Sequence variants of an antibody Fv modelled against human SH3BGRL

The target is the human adapter protein SH3BGRL: VIRVYIASSSGSTAIKKKQQDVLGFLEANKIGFEEKDIAANEENRKWMRENVPENSRPATGYPLPPQIFNESQYRGDYDAFFEARENNAVYAFLGLTAPPGSKEAEVQAKQQA

The starting Fv, numbered sequentially along each chain, is: VH: EVQLVESGAEVKKPGSSVKVSCKASGGPFSTFAISWVRQAPGQGPEWMGSIMPLLGATKYAPKFQGRVTITADDFAGTVYMELSSLRSEDTAMYYCAKDSGGWYEFDYWGKGTTVTVSS VL: QSVLTQPPSVSAAPGQKVTISCSGSSSNIGDDFVSWYQQLPGTAPKLLIYDNNRRPSGIPDRFSGSKSGTSATLGITGLQTGDEANYYCGTWDRSLSAYEVFGGGTKLTVL

The two are predicted to dock like this:
């Protein structure tokens, strides 16, 4: 199960748009996911702190939502998601198998040839 | 180079309120998580509460619930702590502190400001 | 009356090693990250150890942290007179409602 850590009470337009972009992509592609709110729920924030790798944390402050996990495995932040989408590698980024017939599956098939 | 600067020392009467400010610089303010920690003379630190302005989140220690209010002004880059119904036991050094990763590990502290409550 | 119990004082000679304990419970140290702070006289606390055993940039490796069960330990080797300070542990406590707590402190004297 894909888990997306978000802040539902954020007043930041940039944060809201990034969260919607990630969640909207998952919905549009029928990828199952759970939202984990870190603003209202301290246990979600603690869990995120325990599971975001040290080298993925900012030099100052805290990792910004959205943060993307597959079960307990950290996949990345918005920038990593965006890069994966630009390269037709979102399923690989999420640790999932690309659907047969998808653009991403075609790219993988060409690399085998 | 994060810097935190508290407002000046205050002398207050019992029953009144005090509002202390903390100007933060050296990074994007809205991404900071700022706590208020006080320390009475000869005592250990005591966490009062925190704010994460970007997330719209606040948390208060049970001892201060109902007496403390922590707010932020993103434009001014400033966090405020207001403590009401002051008593002599509230005399302490008050610090603002930034946590390092969003989980109460305070890597930057202000110099602190004294609040003295006496008649 | 601190939730976290520290010895009130410890002492050792320059060059020696000292450890400072912090005793808690399963509702705090047992399940949560421990941090350690140094407070030199007249100054704000300074972060020495976070995430149980990690050092911020600029903290020498003669400072170390560890955690076992419901107790945490700060170790200081190669003691210097400049290490004379109060030392506090901190962690998240969930026994009543969730909030950050600190130990009562340990005064280190370097003889």
């Amino acid at each position: 199960v894909i888990r997306v850590y978000i802040a539902s009470s954020s007043g930041s337009t940039a944060i809201k748009k990034k969260q919607q972009d990630v969640l909207g992509f998952l919905e549009a592609n029928k990828i199952g996911f759970e939202e984990k709110d870190i603003a209202a729920n301290e246990e979600n924030r603690k869990w995120m702190r325990e599971n975001v790798p040290e080298n993925s944390r900012p030099a100052t402050g805290y990792p910004l939502p959205p943060q993307i996990f597959n079960e307990s495995q950290y996949r990345g932040d918005y920038d990593a998601f965006f890069e994966a989408r630009e390269n037709n590698a979102v399923y690989a980024f999420l640790g999932l198998t690309a659907p047969p017939g998808s653009k991403e599956a075609e790219v993988q098939a060409k690399q085998q040839a | 180079e994060v810097q935190l600067v508290e407002s000046g020392a205050e002398v207050k009467k019992p029953g009144s309120s005090v509002k202390v400010s903390c100007k933060a610089s050296g990074g994007p303010f809205s991404t900071f998580a700022i706590s208020w920690v006080r320390q009475a003379p000869g005592q250990g630190p005591e966490w009062m509460g925190s704010i994460m302005p970007l997330l719209g989140a606040t948390k208060y220690a049970p001892k201060f619930q109902g007496r403390v209010t922590i707010t932020a002004d993103d434009f001014a880059g400033t966090v405020y702590m207001e403590l009401s119904s002051l008593r002599s036991e509230d005399t302490a050094m008050y610090y603002c502190a930034k946590d390092s990763g969003g989980w109460y590990e305070f890597d930057y502290w202000g110099k602190g400001t004294t609040v003295t409550v006496s008649s | 009356q601190s939730v976290l119990t520290q010895p009130p004082s410890v002492s050792a000679a320059p060059g020696q090693k000292v450890t400072i304990s912090c005793s808690g419970s399963s509702s705090n140290i047992g399940d949560d990250f421990v941090s350690w702070y140094q407070q030199l006289p007249g100054t704000a606390p300074k972060l020495l150890i976070y995430d149980n055993n990690r050092r911020p940039s600029g903290i020498p490796d003669r400072f170390s942290g560890s955690k076992s069960g419901t107790s945490a330990t700060l170790g200081i080797t190669g003691l210097q007179t400049g290490d004379e300070a109060n030392y506090y542990c901190g962690t998240w406590d969930r026994s009543l409602s969730a909030y950050e707590v600190f130990g009562g402190g340990t005064k280190l004297t370097v003889l």

All complex structures here are computed, and effects on binding are judged from those modelled interfaces rather than measured.

The heavy-chain A57V+G102L variant is predicted to keep about the affinity of the starting Fv. In CDR-H2, V57 rests against target A39 just as alanine does. In CDR-H3, G102 only grazes target R45 and Y62, whereas leucine lies against target R49. Among the shifts elsewhere, heavy-chain K59 gains a salt bridge to target E42, while heavy-chain M52 loses contact with target Y62 and light-chain W92 with target E42. Gains and losses appear to cancel, and the starting Fv remains the current lead.

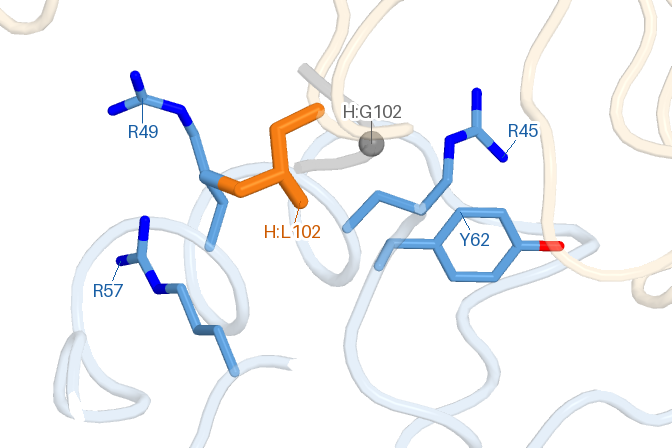
Heavy-chain G102L, with the old side chain in gray, the new one in orange, and target R45, R49, R57 and Y62 in blue. In every panel, a dashed line is a polar contact in that particular model; the discussion ignores those that don't recur across predictions.

Heavy-chain T31Q+light-chain D51Q is evaluated next, and the result is a looser predicted binder than the current lead. Before the edits, T31 in CDR-H1 touches target L64, and D51 in CDR-L2 has no consistent partner. The variant cannot be placed reliably on the target, so its contacts offer no explanation, and the loss cannot be assigned to either edit. Both are dropped.

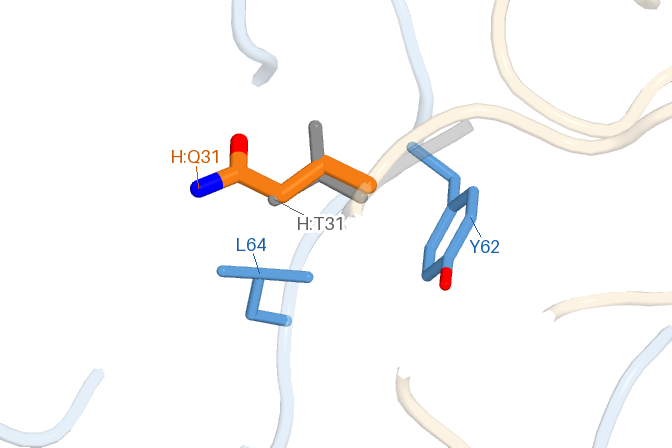
Heavy-chain T31Q with target Y62 and L64.

Carrying heavy-chain A57I+G101S, the Fv is expected to bind better than the current lead. Alanine at CDR-H2 position 57 reaches only target A39, while the longer isoleucine also meets I38 in the same target loop, a contact that heavy-chain L55 gives up. S101 in CDR-H3, like the glycine before it, only brushes target R49 and Y62. Light-chain D51 also gains a salt bridge to target R49. Fuller nonpolar packing and the new charge pair may both contribute, although neither edit is tested alone. This variant becomes the current lead.

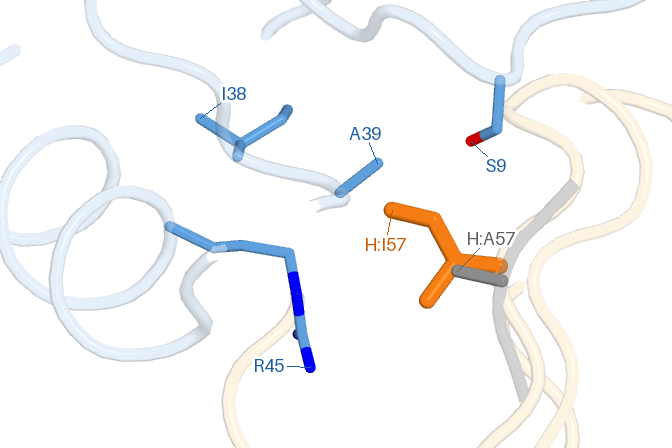
Heavy-chain A57I with target S9, I38, A39 and R45.

With the current lead as the baseline, light-chain D32W sharply lowers predicted affinity. The CDR-L1 aspartate lies against K46, on a target helix, and forms a salt bridge with it. Tryptophan removes the negative charge and adds a bulky ring, and the variant has no well-defined binding orientation. Loss of the charge pair, crowding or both could be responsible. D32 is retained.

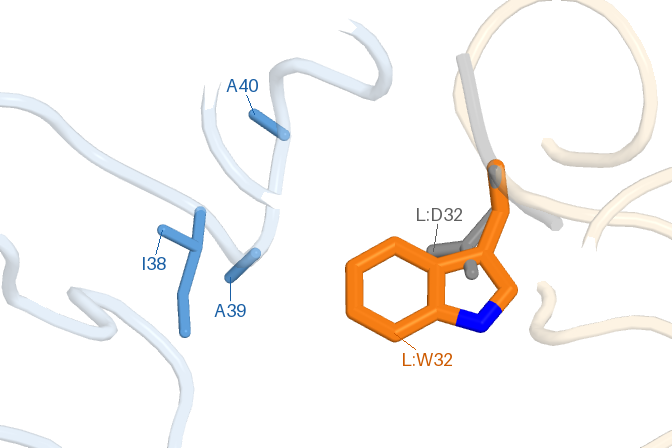
Light-chain D32W, with the previous Fv superposed on the variant's pose and target I38, A39 and A40 drawn.

Introduced into the current lead, heavy-chain M52L produces essentially no net change in modelled binding. At this CDR-H2 position, leucine sits against target R45 and Y62 as methionine does, which suggests that one medium-sized nonpolar side chain can stand in for another. Heavy-chain S101 gains a hydrogen bond to target R49, while heavy-chain I57 loses contact with target I38 and light-chain F33 with target R49. The edit is not carried forward.

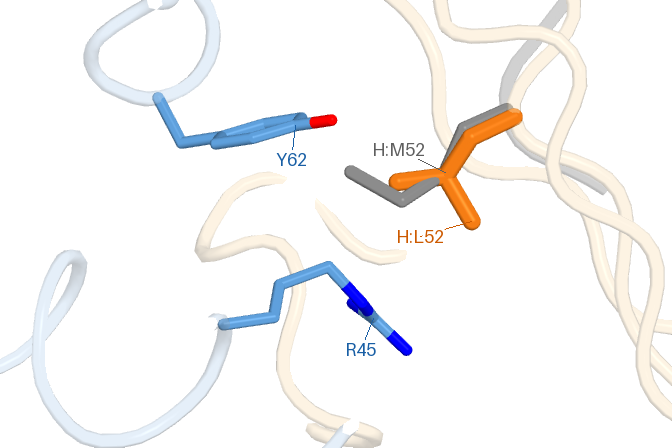
Heavy-chain M52L with target R45 and Y62.

The heavy-chain M52W variant gains predicted affinity. Its partners are still target R45 and Y62, but the indole offers a broad, flat face of the kind that suits both an arginine side chain and a tyrosine ring. Heavy-chain T31 and S100 also gain main-chain hydrogen bonds to the backbone of target Y62. A plausible reading is that the larger ring fills the site better and helps seat this target loop against CDR-H1 and CDR-H3. W52 joins the current lead.

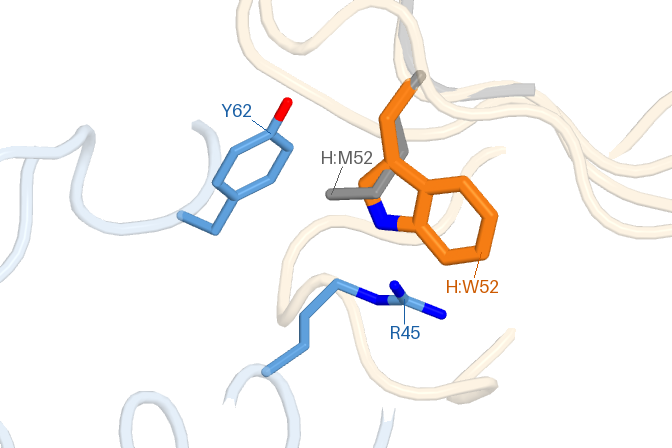
Heavy-chain M52W with target R45 and Y62.

When heavy-chain S100L+light-chain F33H is evaluated, the resulting Fv is a far looser predicted binder than the current lead. F33 in CDR-L1 lies across target K46, R49 and E50, whereas histidine holds no persistent contact. In CDR-H3, L100 still has a backbone hydrogen bond with target Y62, though no longer the pairing of main chains seen with serine. Some contacts appear elsewhere, but heavy-chain W52 leaves target R45, and heavy-chain T31 and L55 lose their hydrogen bonds to target Y62 and S9, respectively. The disturbance spans both chains, and this variant cannot apportion it between the edits. Neither is kept.

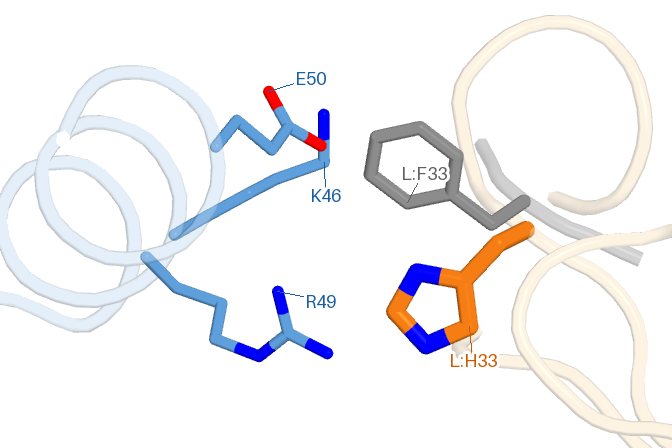
Light-chain F33H with target K46, R49 and E50.

Carrying heavy-chain K59W, the Fv is computed to bind far worse than the current lead. In the lead, this CDR-H2 lysine forms a salt bridge with E42 on a target helix. With tryptophan, no dependable model of the complex emerges. A rigid, neutral ring cannot replace a flexible cation beside a carboxylate, which probably accounts for the loss, although bulk may add to it. K59 stays.

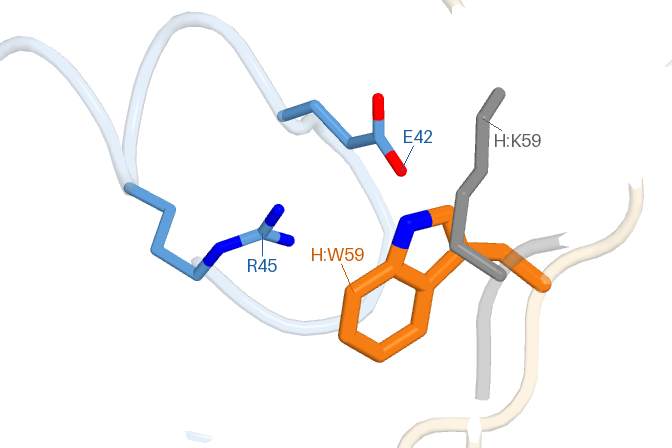
Heavy-chain K59W with target E42 and R45.

Relative to the current lead, light-chain F33Y keeps predicted affinity near baseline. The ring still lies against target K46 and E50, and its new hydroxyl allows a hydrogen bond to E50, but the contact with target R49 goes. Heavy-chain F32 comes up against target T60 and G61, heavy-chain S101 hydrogen-bonds to target R49, and heavy-chain L54 loses target I15. The added contacts apparently do little more than offset those lost, and the current lead is unchanged.

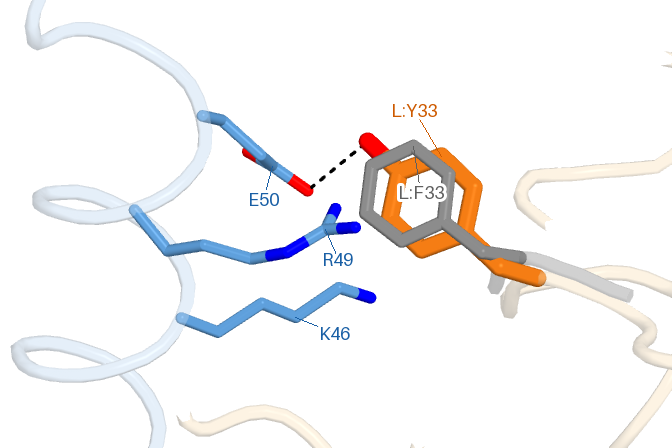
Light-chain F33Y with target K46, R49 and E50.

Introduced into the current lead, heavy-chain T31I+light-chain F33Y produces a gain in predicted binding. In CDR-H1, position 31 trades its main-chain hydrogen bond with target Y62 for packing against target T60, and the adjacent heavy-chain F32 meets target G61. Light-chain Y33 touches and hydrogen-bonds to target E50, in place of the wider contact made by phenylalanine, and heavy-chain L54 again loses target I15. Because F33Y alone is about neutral in the same background, the gain seems to need T31I, by itself or together with the tyrosine. The larger nonpolar surface of isoleucine may suit the methyl group of target T60. Both edits are carried forward.

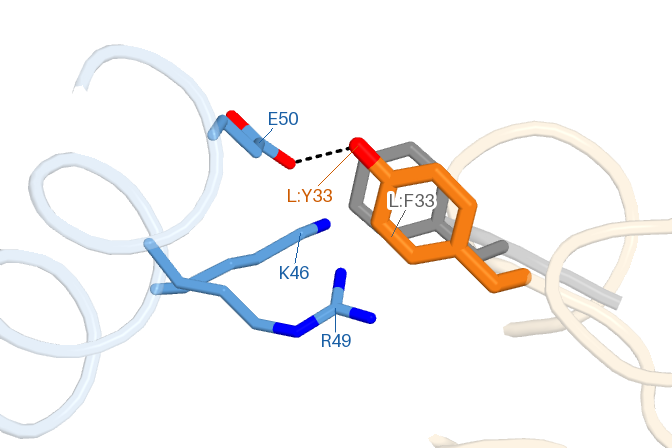
Light-chain F33Y, in the variant that also carries heavy-chain T31I, with target K46, R49 and E50.

The heavy-chain W52S variant suffers a large loss of predicted affinity. Serine is small and polar, and presumably leaves empty the space that the indole fills against target R45 and Y62. The Fv can no longer be positioned with confidence. Taken with methionine and leucine, which are about equivalent, and tryptophan, which improves on methionine, this points to a need for a large, mostly nonpolar surface here. W52 is retained.

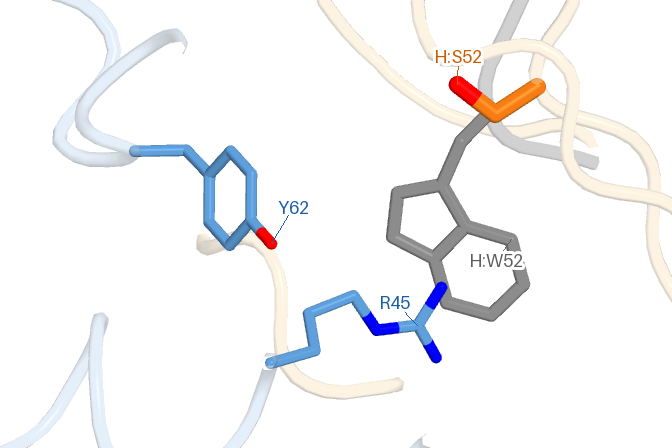
Heavy-chain W52S with target R45 and Y62.

Heavy-chain G56T+S100L is then evaluated, and it gives a much looser modelled binder than the current lead. G56 in CDR-H2 makes a backbone hydrogen bond to target S9, while threonine touches S9 and hydrogen-bonds to the main chain of target S9 and G11. In CDR-H3, L100 loses the backbone pairing with target Y62 and only skims it and target G61. Heavy-chain L54 gains contacts with target G11, S12 and I15, but heavy-chain W52 parts from target R45 and Y62, and heavy-chain F32 from target G61. The Fv seems to favor one target loop at the expense of another. S100L is common to this variant and the earlier unfavorable pair, but it is never tested alone, so its share is uncertain. Both edits are dropped.

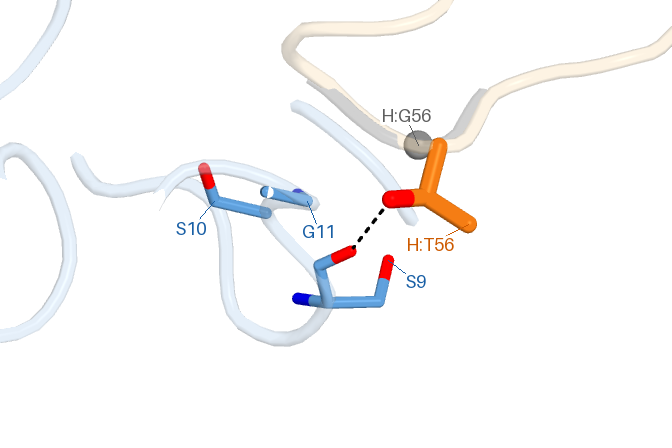
Heavy-chain G56T with target S9, S10 and G11.

Carrying light-chain Y33H, the Fv is predicted to bind far worse than the current lead. Tyrosine both touches and hydrogen-bonds to target E50, whereas histidine meets only target R49. Heavy-chain L54 again gains target G11, S12 and I15, while heavy-chain F32, W52 and L55 lose target G61, R45 and A7, respectively. Since phenylalanine does about as well as tyrosine without a hydroxyl, the missing hydrogen bond is unlikely to be the main cause. More probably, the smaller, more polar imidazole covers this helical surface poorly. Y33 stays.

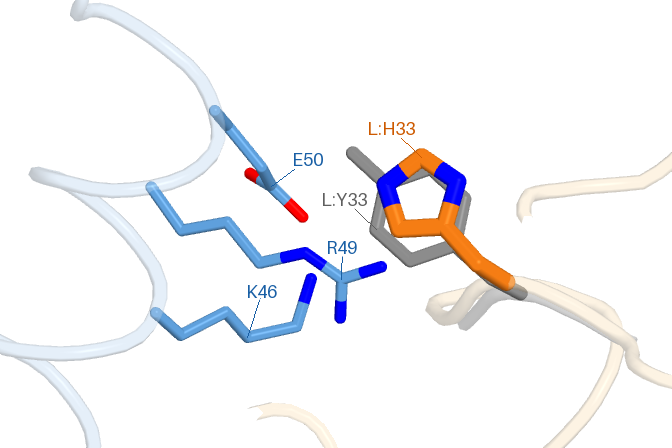
Light-chain Y33H with target K46, R49 and E50.

With the current lead as the baseline, light-chain R54T greatly lowers computed affinity. The CDR-L2 arginine forms a salt bridge with target E54, and threonine has neither the charge nor the reach to replace it. The variant's placement on the target is uncertain, so the importance of that bridge is inferred from the lead's structure alone. The edit is not kept.

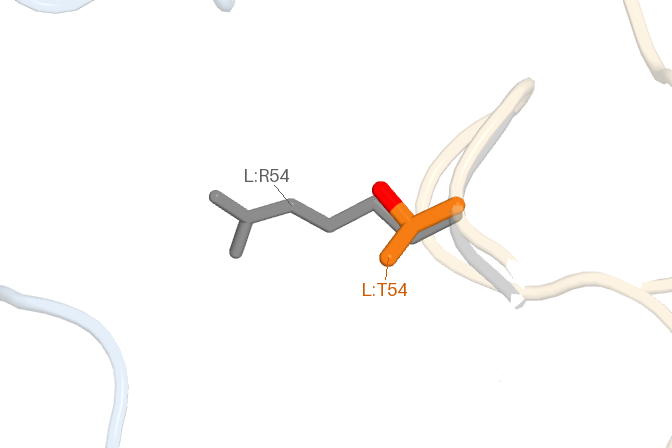
Light-chain R54T, with the previous Fv superposed on the variant's pose.

The best design overall carries heavy-chain T31I+M52W+A57I+G101S and light-chain F33Y. Its interface is modelled with confidence, and it is predicted to bind far better than the starting Fv. Its sequence is: VH: EVQLVESGAEVKKPGSSVKVSCKASGGPFSIFAISWVRQAPGQGPEWMGSIWPLLGITKYAPKFQGRVTITADDFAGTVYMELSSLRSEDTAMYYCAKDSSGWYEFDYWGKGTTVTVSS VL: QSVLTQPPSVSAAPGQKVTISCSGSSSNIGDDYVSWYQQLPGTAPKLLIYDNNRRPSGIPDRFSGSKSGTSATLGITGLQTGDEANYYCGTWDRSLSAYEVFGGGTKLTVL

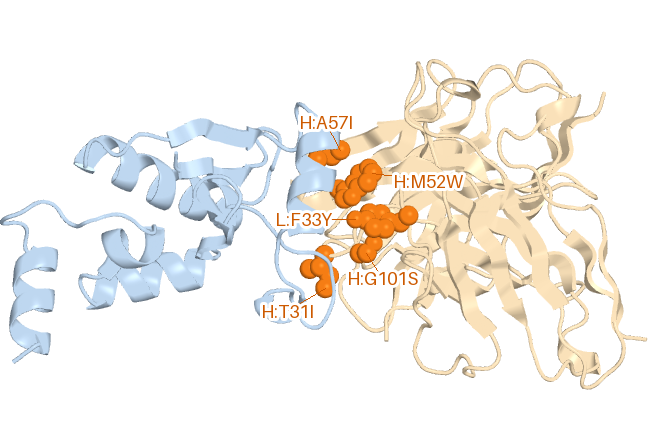
The whole final complex, with SH3BGRL in pale blue, the Fv in pale orange, and the side chains that differ from the start as orange spheres.

Against the loops of SH3BGRL, the predictions favor nonpolar heavy-chain side chains supported by backbone hydrogen bonds. Heavy-chain position 52 does best with a large aromatic ring against target Y62 and the helical R45. Isoleucine is favored at heavy-chain positions 31 and 57, beside target T60 and A39, although each enters with a second edit. Heavy-chain L54, L55 and G56 hold target S9 and S10 through backbone hydrogen bonds, with the leucines also covering nonpolar residues such as target A7, I38, L64 and P65, and heavy-chain S100 pairs with the main chain of target Y62.

Against the helical surface, the predictions favor complementary charges and aromatic rings. The best-supported charge pairs are heavy-chain K59 with target E42, light-chain D32 with target K46, and light-chain R54 with target E54. In the final model, heavy-chain E105 and light-chain D51 also pair with target R49, and heavy-chain W103, which is never varied, lies across target R45, K46 and R49. Light-chain position 33 is best served by tyrosine or phenylalanine beside target E50. The predictions disfavor neutral replacements at the tested salt bridges, a small polar residue at heavy-chain position 52, histidine at light-chain position 33 and, less certainly, leucine at heavy-chain position 100.